# Reading a minibinder's interface with an ASCH domain

The target was an ASCH domain-containing protein from Alteromonadales: MQPLNNQTEIALLISDFNKETDQAISSLPAWYFCDNEIDANDCAQLVLQKVKTATTSSLYWFEHNNEALPQVGDLNIFTNWQGKPLGIIETTDVTITPYNEITAAYAALEGEGDKSLAYWNKVHWAYYQRELADTPFQCNKTMPLVCERFKLIFTAAHPLQTRATNEK

The starting design was a 70-residue minibinder: MLTDEEFERLLALFEQGPPGGRVSMGDVYRELKSIRGPITAEEFSEALAALRERLAREHPELAERFAAKR

Backbone model:
């Protein structure tokens, strides 16, 4: 999932971000949403459109993979399914909430489908069943979810888009 | 950060679990939520760190039940 040229594009994105923000970041985590090409690419487009401003993984995923929980202020590169970096998001809130306590307001922040809680439940229940299938953890309605909110703070440079805006 | 009372409630999870069983982060979360109500990820991470440190110091035989799957 990481073609050789993605590392070059990731380094360029970080370099552009450092120049724009007067920072000296050497590396950032890069990942795609979801677990399949269609959903990962759809989610990435929703983030670029600022429609998707939240993502939700189970606490069990972090536990199983020995991953640190996200923290407010974290910067992450999001990619398409192929690993092409599309932009940088900044984590603005992280709350742990049981699955059955997810609200319609929060579900709408994920921006998926018709933005309804019903759509969110259908898609995410199926997603968590796949996420946990090869783990000792079982999907259930009270399982803790890591509810991460974020904002898009930087997009990968597309010279025509960026240059056209500046030339006008 | 954990109070002594919070630690004792969490410790019970490790003392009363099935033989050879693990205590998951989900188990700890549910107990902490019952005490504190809503929890941010930062608060939970701080509580987990405090729990691991105190378990390792005071109950090292139980601390391995938090070990990563490896």
């Amino acid at each position: 999932m990481q073609p050789l040229n993605n590392q070059t594009e990731i380094a360029l994105l970080i370099s552009d971000f450092n120049k724009e923000t007067d920072q000296a970041i050497s590396s950032l985590p890069a990942w795609y949403f979801c677990d399949n090409e269609i959903d990962a690419n759809d989610c990435a487009q929703l983030v670029l459109q600022k429609v998707k401003t939240a993502t939700t993984s189970s606490l069990y995923w972090f536990e199983h993979n020995n991953e640190a929980l996200p923290q407010v202020g974290d910067l992450n590169i999001f990619t398409n399914w192929q690993g092409k970096p599309l932009g940088i998001i900044e984590t603005t809130d992280v709350t742990i909430t049981p699955y059955n306590e997810i609200t319609a307001a929060y579900a709408a922040l994920e921006g998926e489908g018709d933005k309804s809680l019903a759509y969110w439940n259908k898609v995410h229940w199926a997603y968590y069943q796949r996420e946990l299938a090869d783990t000792p953890f079982q999907c259930n309605k009270t399982m803790p979810l890591v509810c991460e909110r974020f904002k898009l703070i930087f997009t990968a440079a597309h010279p025509l888009q960026t240059r056209a805006t500046n030339e006008k | 950060m954990l109070t002594d009372e919070e630690f004792e409630r969490l410790l019970a999870l490790f003392e009363q679990g099935p033989p050879g069983g693990r205590v998951s982060m989900g188990d700890v979360y549910r107990e902490l939520k019952s005490i504190r109500g809503p929890i941010t990820a930062e608060e939970f991470s701080e509580a987990l760190a405090a729990l691991r440190e105190r378990l390792a110091r005071e109950h090292p035989e139980l601390a391995e039940r938090f070990a990563a799957k490896r």

The site combined a target helix carrying Leu59, Tyr60 and Glu63 with a strand running from Val94 to Pro98, and Pro144 nearby. The binder's second helix presented Met25, Tyr29 and Lys33, the following loop supplied Ile39, and the third helix added Ala41 and Phe44.

All structures and binding effects described here were predicted by computer, not measured in a laboratory. Each trial made one change to the best design so far, called the reference, and was compared with it.

## The second helix and its flanking loops

Trial 1 changed binder Ser24 to Asn, and the predicted result was a large loss of binding. This loop serine had only grazed target Tyr60, Glu63 and Phe137. The variant could not be placed reliably on the target, and such light contacts did not explain why.

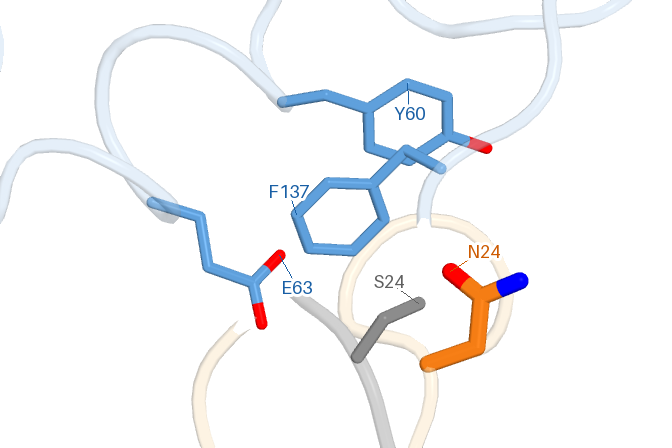
Ser24 to Asn, overlaid on the reference pose, with the old side chain gray, the new one orange, and target Tyr60, Glu63 and Phe137 blue. Here and below, any dashes link polar atoms that lie close in one sampled model; the text follows the consensus of the predictions, so the two can differ.

Trial 2 altered binder Met25 to Leu, which loosened the modelled grip. Methionine had rested against target Leu59 and Glu63, with a backbone hydrogen bond to Glu63. Leucine gave no dependable pose. It is also hydrophobic, but its shorter, branched shape may have fitted less well than a flexible methionine.

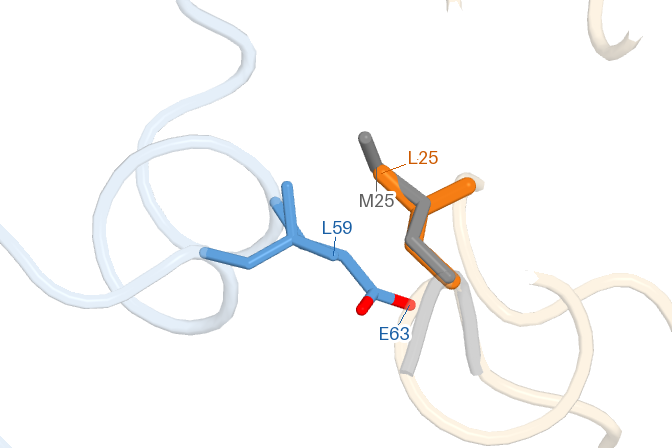
Met25 to Leu, beside target Leu59 and Glu63.

In trial 3, with binder Ile39 changed to Val, predicted binding was severely impaired. This loop residue had made a main-chain hydrogen bond with the backbone of target Ile96, whereas the variant's placement was uncertain. Valine has the same backbone groups, so the missing carbon perhaps mattered for holding the loop in shape.

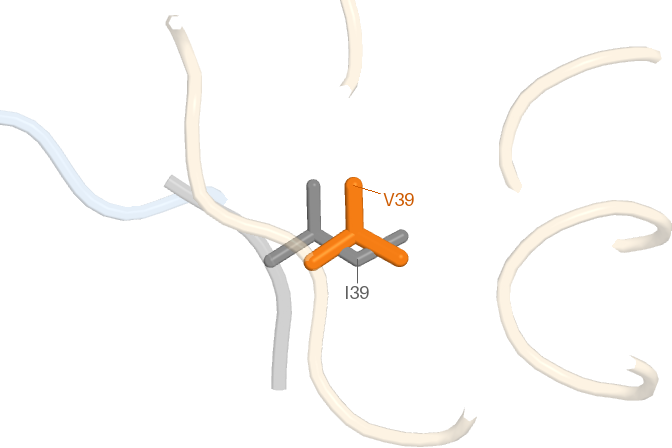
Ile39 to Val, with no target residue near enough to draw.

The binder variant in trial 4, Lys33 to Gly, was computed to bind far worse. Lysine had lain against target Pro98 and formed a salt bridge with Glu101, and no convincing complex emerged with glycine. The change both removed a side chain and put a flexible residue in a helix, effects this trial alone could not separate. The starting design remained the reference.

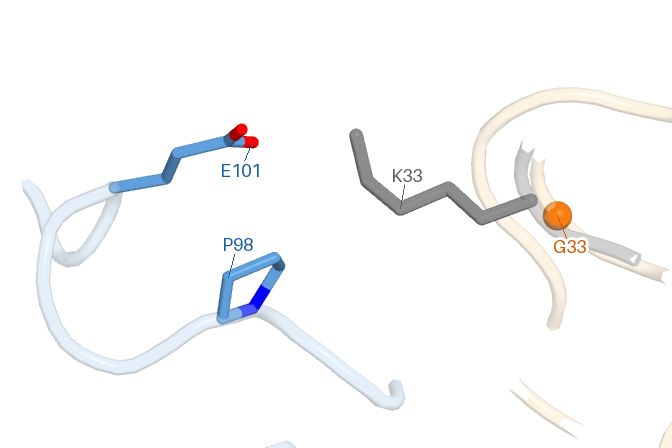
Lys33 to Gly, with target Pro98 and Glu101.

Trial 5 changed binder Gly26 to Ala, and the prediction was a gain in binding. Glycine, in the second helix, had only brushed target Leu59, Tyr60, Glu63 and Pro144, while alanine settled against Tyr60 and Pro144. Its methyl group probably filled a small gap and may also have steadied the helix. This design became the reference.

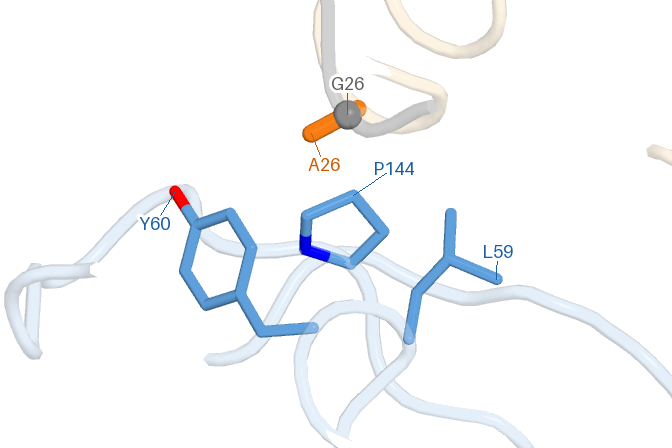
Gly26 to Ala, among target Leu59, Tyr60 and Pro144.

## Along the target strand

Trial 6 took binder Ala41 to Val, weakening the predicted hold. Alanine had nestled against target Leu69 and Val94 and shared a backbone hydrogen bond with Val94. Valine touched both and reached Ile96 too, but the backbone bond between binder Ile39 and target Ile96 disappeared. The extra bulk plausibly nudged the loop off the strand, costing more than the added packing returned.

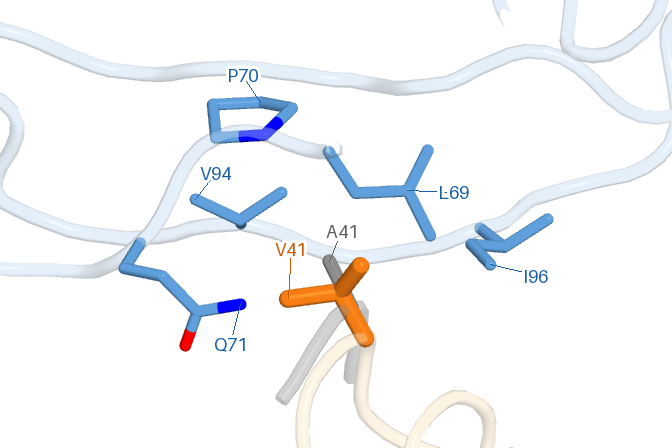
Ala41 to Val, with target Leu69, Pro70, Gln71, Val94 and Ile96.

With binder Tyr29 changed to Glu in trial 7, modelled binding fell sharply. Tyrosine had covered target Ile96, Pro98 and Pro144 while hydrogen bonding to the Ile96 backbone. Glutamate left the binder without a reliable position, probably because it replaced an aromatic ring and a hydrogen bond donor with a charge on a nonpolar patch.

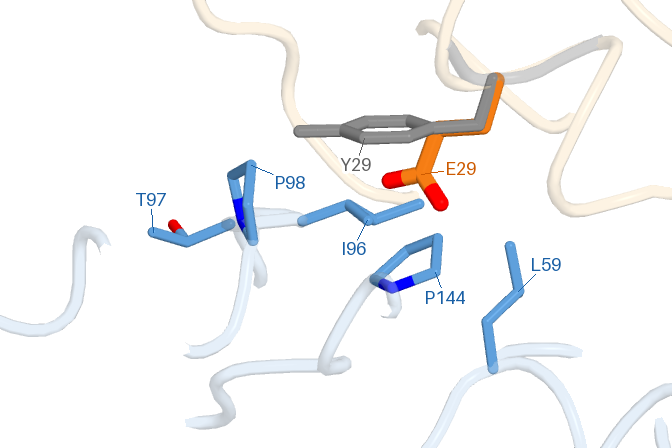
Tyr29 to Glu, overlaid on the reference pose, with target Leu59, Ile96, Thr97, Pro98 and Pro144.

## The binder's tail

Trial 8 changed binder Arg70 to His, and the variant was predicted to bind about as well as the reference. The terminal arginine had made no lasting contact, and histidine only skimmed target His64, apparently too lightly to matter. The change was not kept.

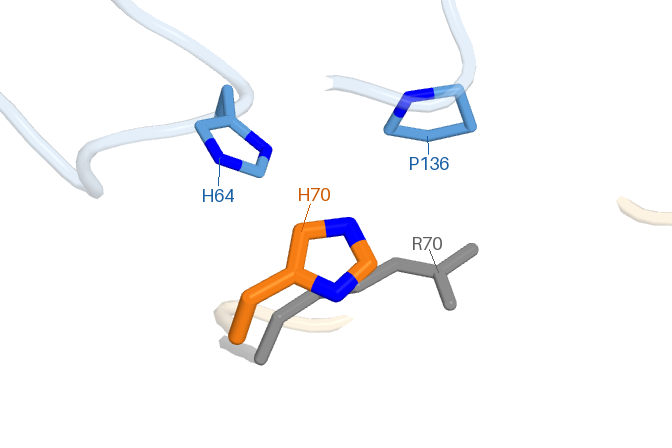
Arg70 to His, near target His64 and Pro136.

For trial 9, binder Ala67 to Ser, the computed verdict was essentially no change. Alanine had had no steady partner, and serine just reached target Glu63. Elsewhere, a hydrogen bond from binder Arg30 to target Tyr60 was lost, suggesting that it contributed little. The reference kept Ala67.

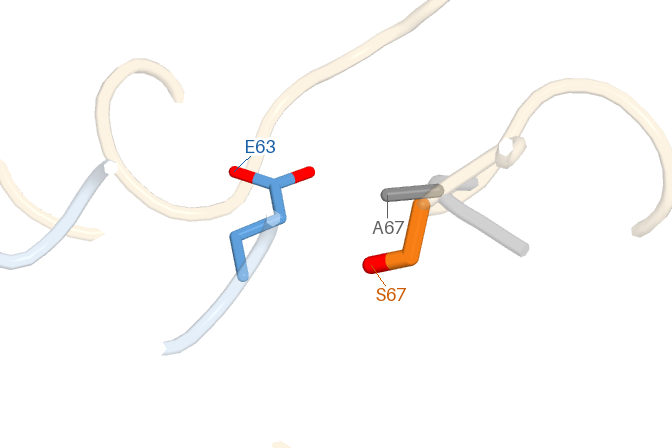
Ala67 to Ser, beside target Glu63.

## The two contact helices and their connecting loop

Trial 10 altered binder Ala26 to Leu, and the predicted grip became much looser. Alanine had fitted against target Tyr60 and Pro144, but leucine yielded no trustworthy pose. Together with the glycine result, this suggested a space with room for a methyl group and little more.

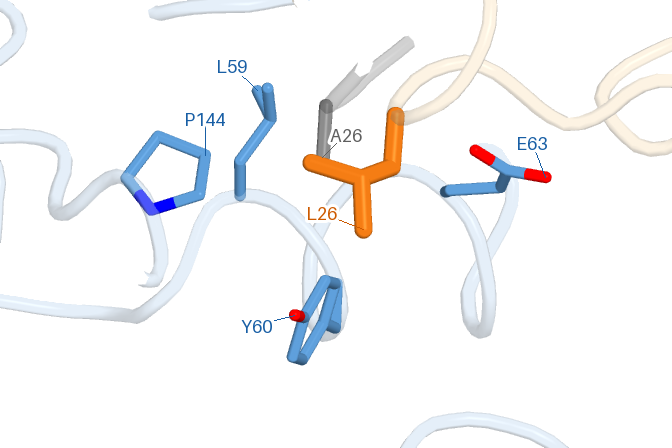
Ala26 to Leu, with target Leu59, Tyr60, Glu63 and Pro144.

Under the change of binder Met25 to Lys in trial 11, expected binding was badly impaired. Methionine's packing against target Leu59 and Glu63 gave way to an uncertain placement. Lysine is similarly long and could in principle pair with glutamate, yet the setback was larger than with leucine. Burying a charge beside Leu59 was a likely cost.

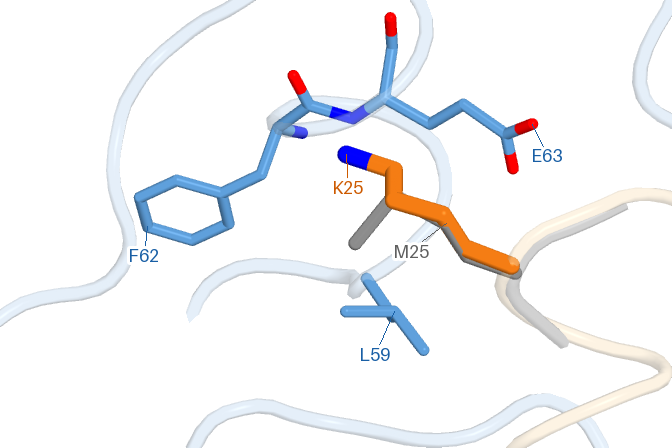
Met25 to Lys, overlaid on the reference pose, with target Leu59, Phe62 and Glu63.

Trial 12 changed binder Phe44 to Ala, giving an interface modelled to bind far worse. The ring had reached from the third helix to target Leu59 and Ile96, spanning the site's helix and strand. Alanine made no steady contact and the binder adopted a different pose, so the ring seemed to act as an anchor.

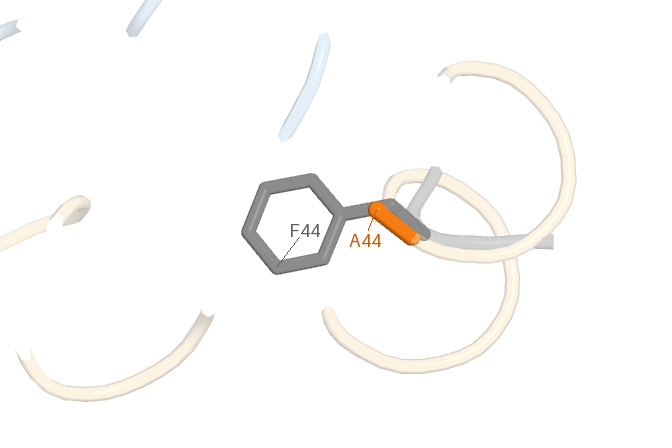
Phe44 to Ala, with the old binder laid onto the new pose and no target residue near enough to draw.

Trial 13 changed binder Lys33 to Ala, and the prediction was little change in binding, although the packing against target Pro98 and the salt bridge to Glu101 were both gone. Those contacts therefore looked dispensable. The earlier loss with glycine more likely reflected a weakened helix, though that trial had also lacked Ala26. The reference retained lysine.

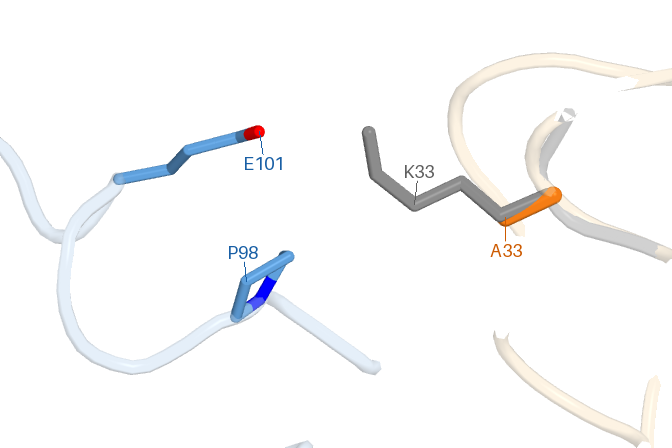
Lys33 to Ala, with target Pro98 and Glu101.

Trial 14 switched binder Ile39 to His, greatly loosening the computed hold. Where isoleucine had paired its backbone with target Ile96, histidine produced no credible arrangement. With both a smaller aliphatic residue and a polar ring faring poorly, isoleucine's particular shape appeared to support this loop.

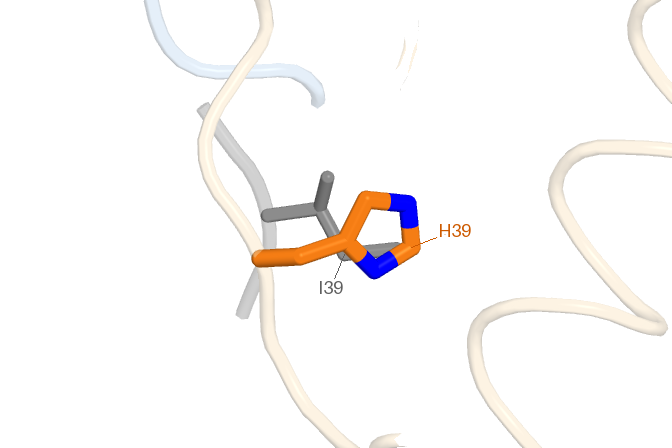
Ile39 to His, with no target residue within drawing range.

When trial 15 changed binder Phe44 to Tyr, predicted binding dropped steeply. Phenylalanine had sat against target Leu59 and Ile96, and one added hydroxyl left the pose in doubt. That group may have found neither room nor a hydrogen bond partner among these hydrophobic side chains.

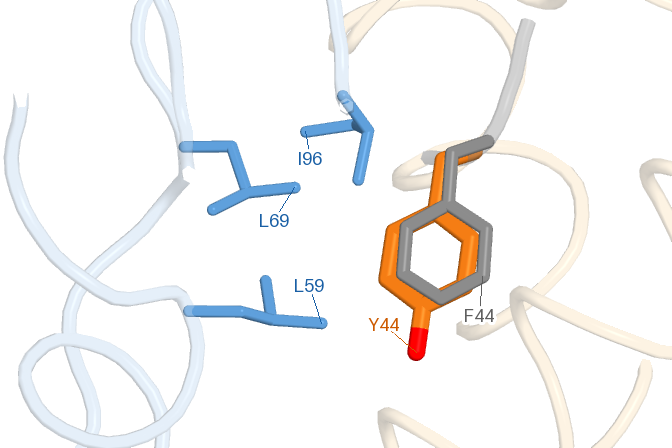
Phe44 to Tyr, with target Leu59, Leu69 and Ile96.

## The loop before the second helix

Trial 16 changed binder Ser24 to His, and this variant was predicted to bind far better. Serine had made only glancing contact with target Glu63 and Phe137, whereas histidine packed against both and hydrogen bonded to Glu63. Its ring offers a flat surface as well as polar nitrogens, which may explain the contrast with asparagine. The tail also engaged, with binder Ala68 meeting target Glu63 and binder Arg70 meeting target Asn66. This design became the reference.

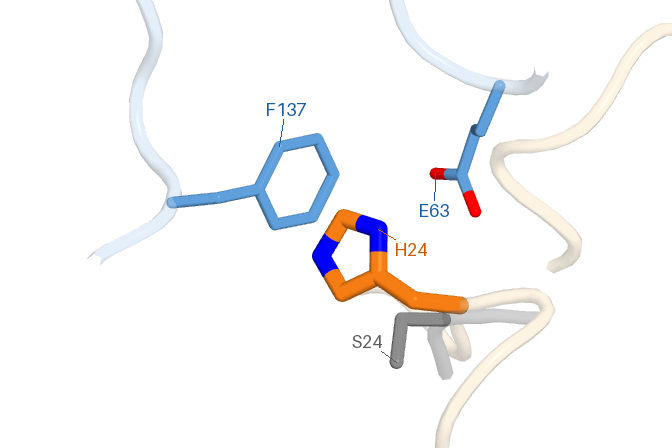
Ser24 to His, with target Glu63 and Phe137.

## What this target wants from a binder

The best design carried Gly26 to Ala and Ser24 to His. Its interface was modelled with confidence, and its predicted binding was far better than at the start.

Its sequence was: MLTDEEFERLLALFEQGPPGGRVHMADVYRELKSIRGPITAEEFSEALAALRERLAREHPELAERFAAKR

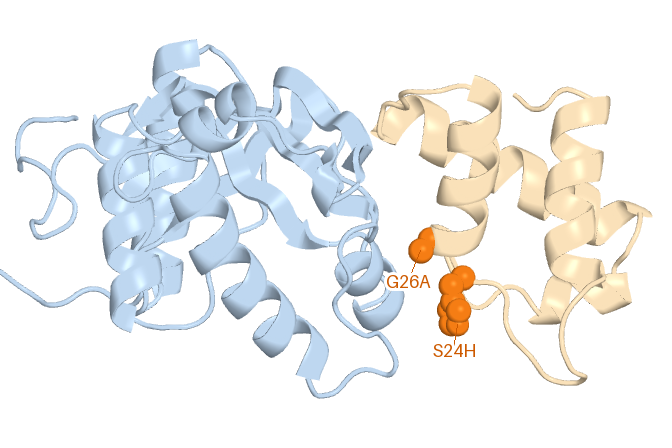
The final complex, with the target pale blue, the binder pale orange and the side chains changed from the start shown as orange spheres.

The predictions favored a closely fitted hydrophobic center. That meant a flexible methionine at binder position 25 against target Leu59, a tyrosine at 29 over target Ile96, Pro98 and Pro144, and a phenylalanine at 44 among target Leu59, Leu69 and Ile96. Along the target strand, they favored backbone hydrogen bonds to Ile96 and Val94, made by an isoleucine at binder position 39 and a small alanine at 41.

Beside that center, they favored alanine at binder position 26, facing target Tyr60 and Pro144, and histidine at 24, offering a ring and a hydrogen bond beside target Glu63 and Phe137. The salt bridge from binder Lys33 appeared optional, and the tail tolerated both changes tried, though these came before it engaged the target.

The predictions argued against charges at binder positions 25 and 29, extra bulk at 26 and 41, asparagine at 24, glycine at the helix positions examined, and removing the ring at 44. Even conservative changes such as Met25 to Leu, Ile39 to Val and Phe44 to Tyr weakened computed binding, so exact shape seemed to matter alongside chemical class.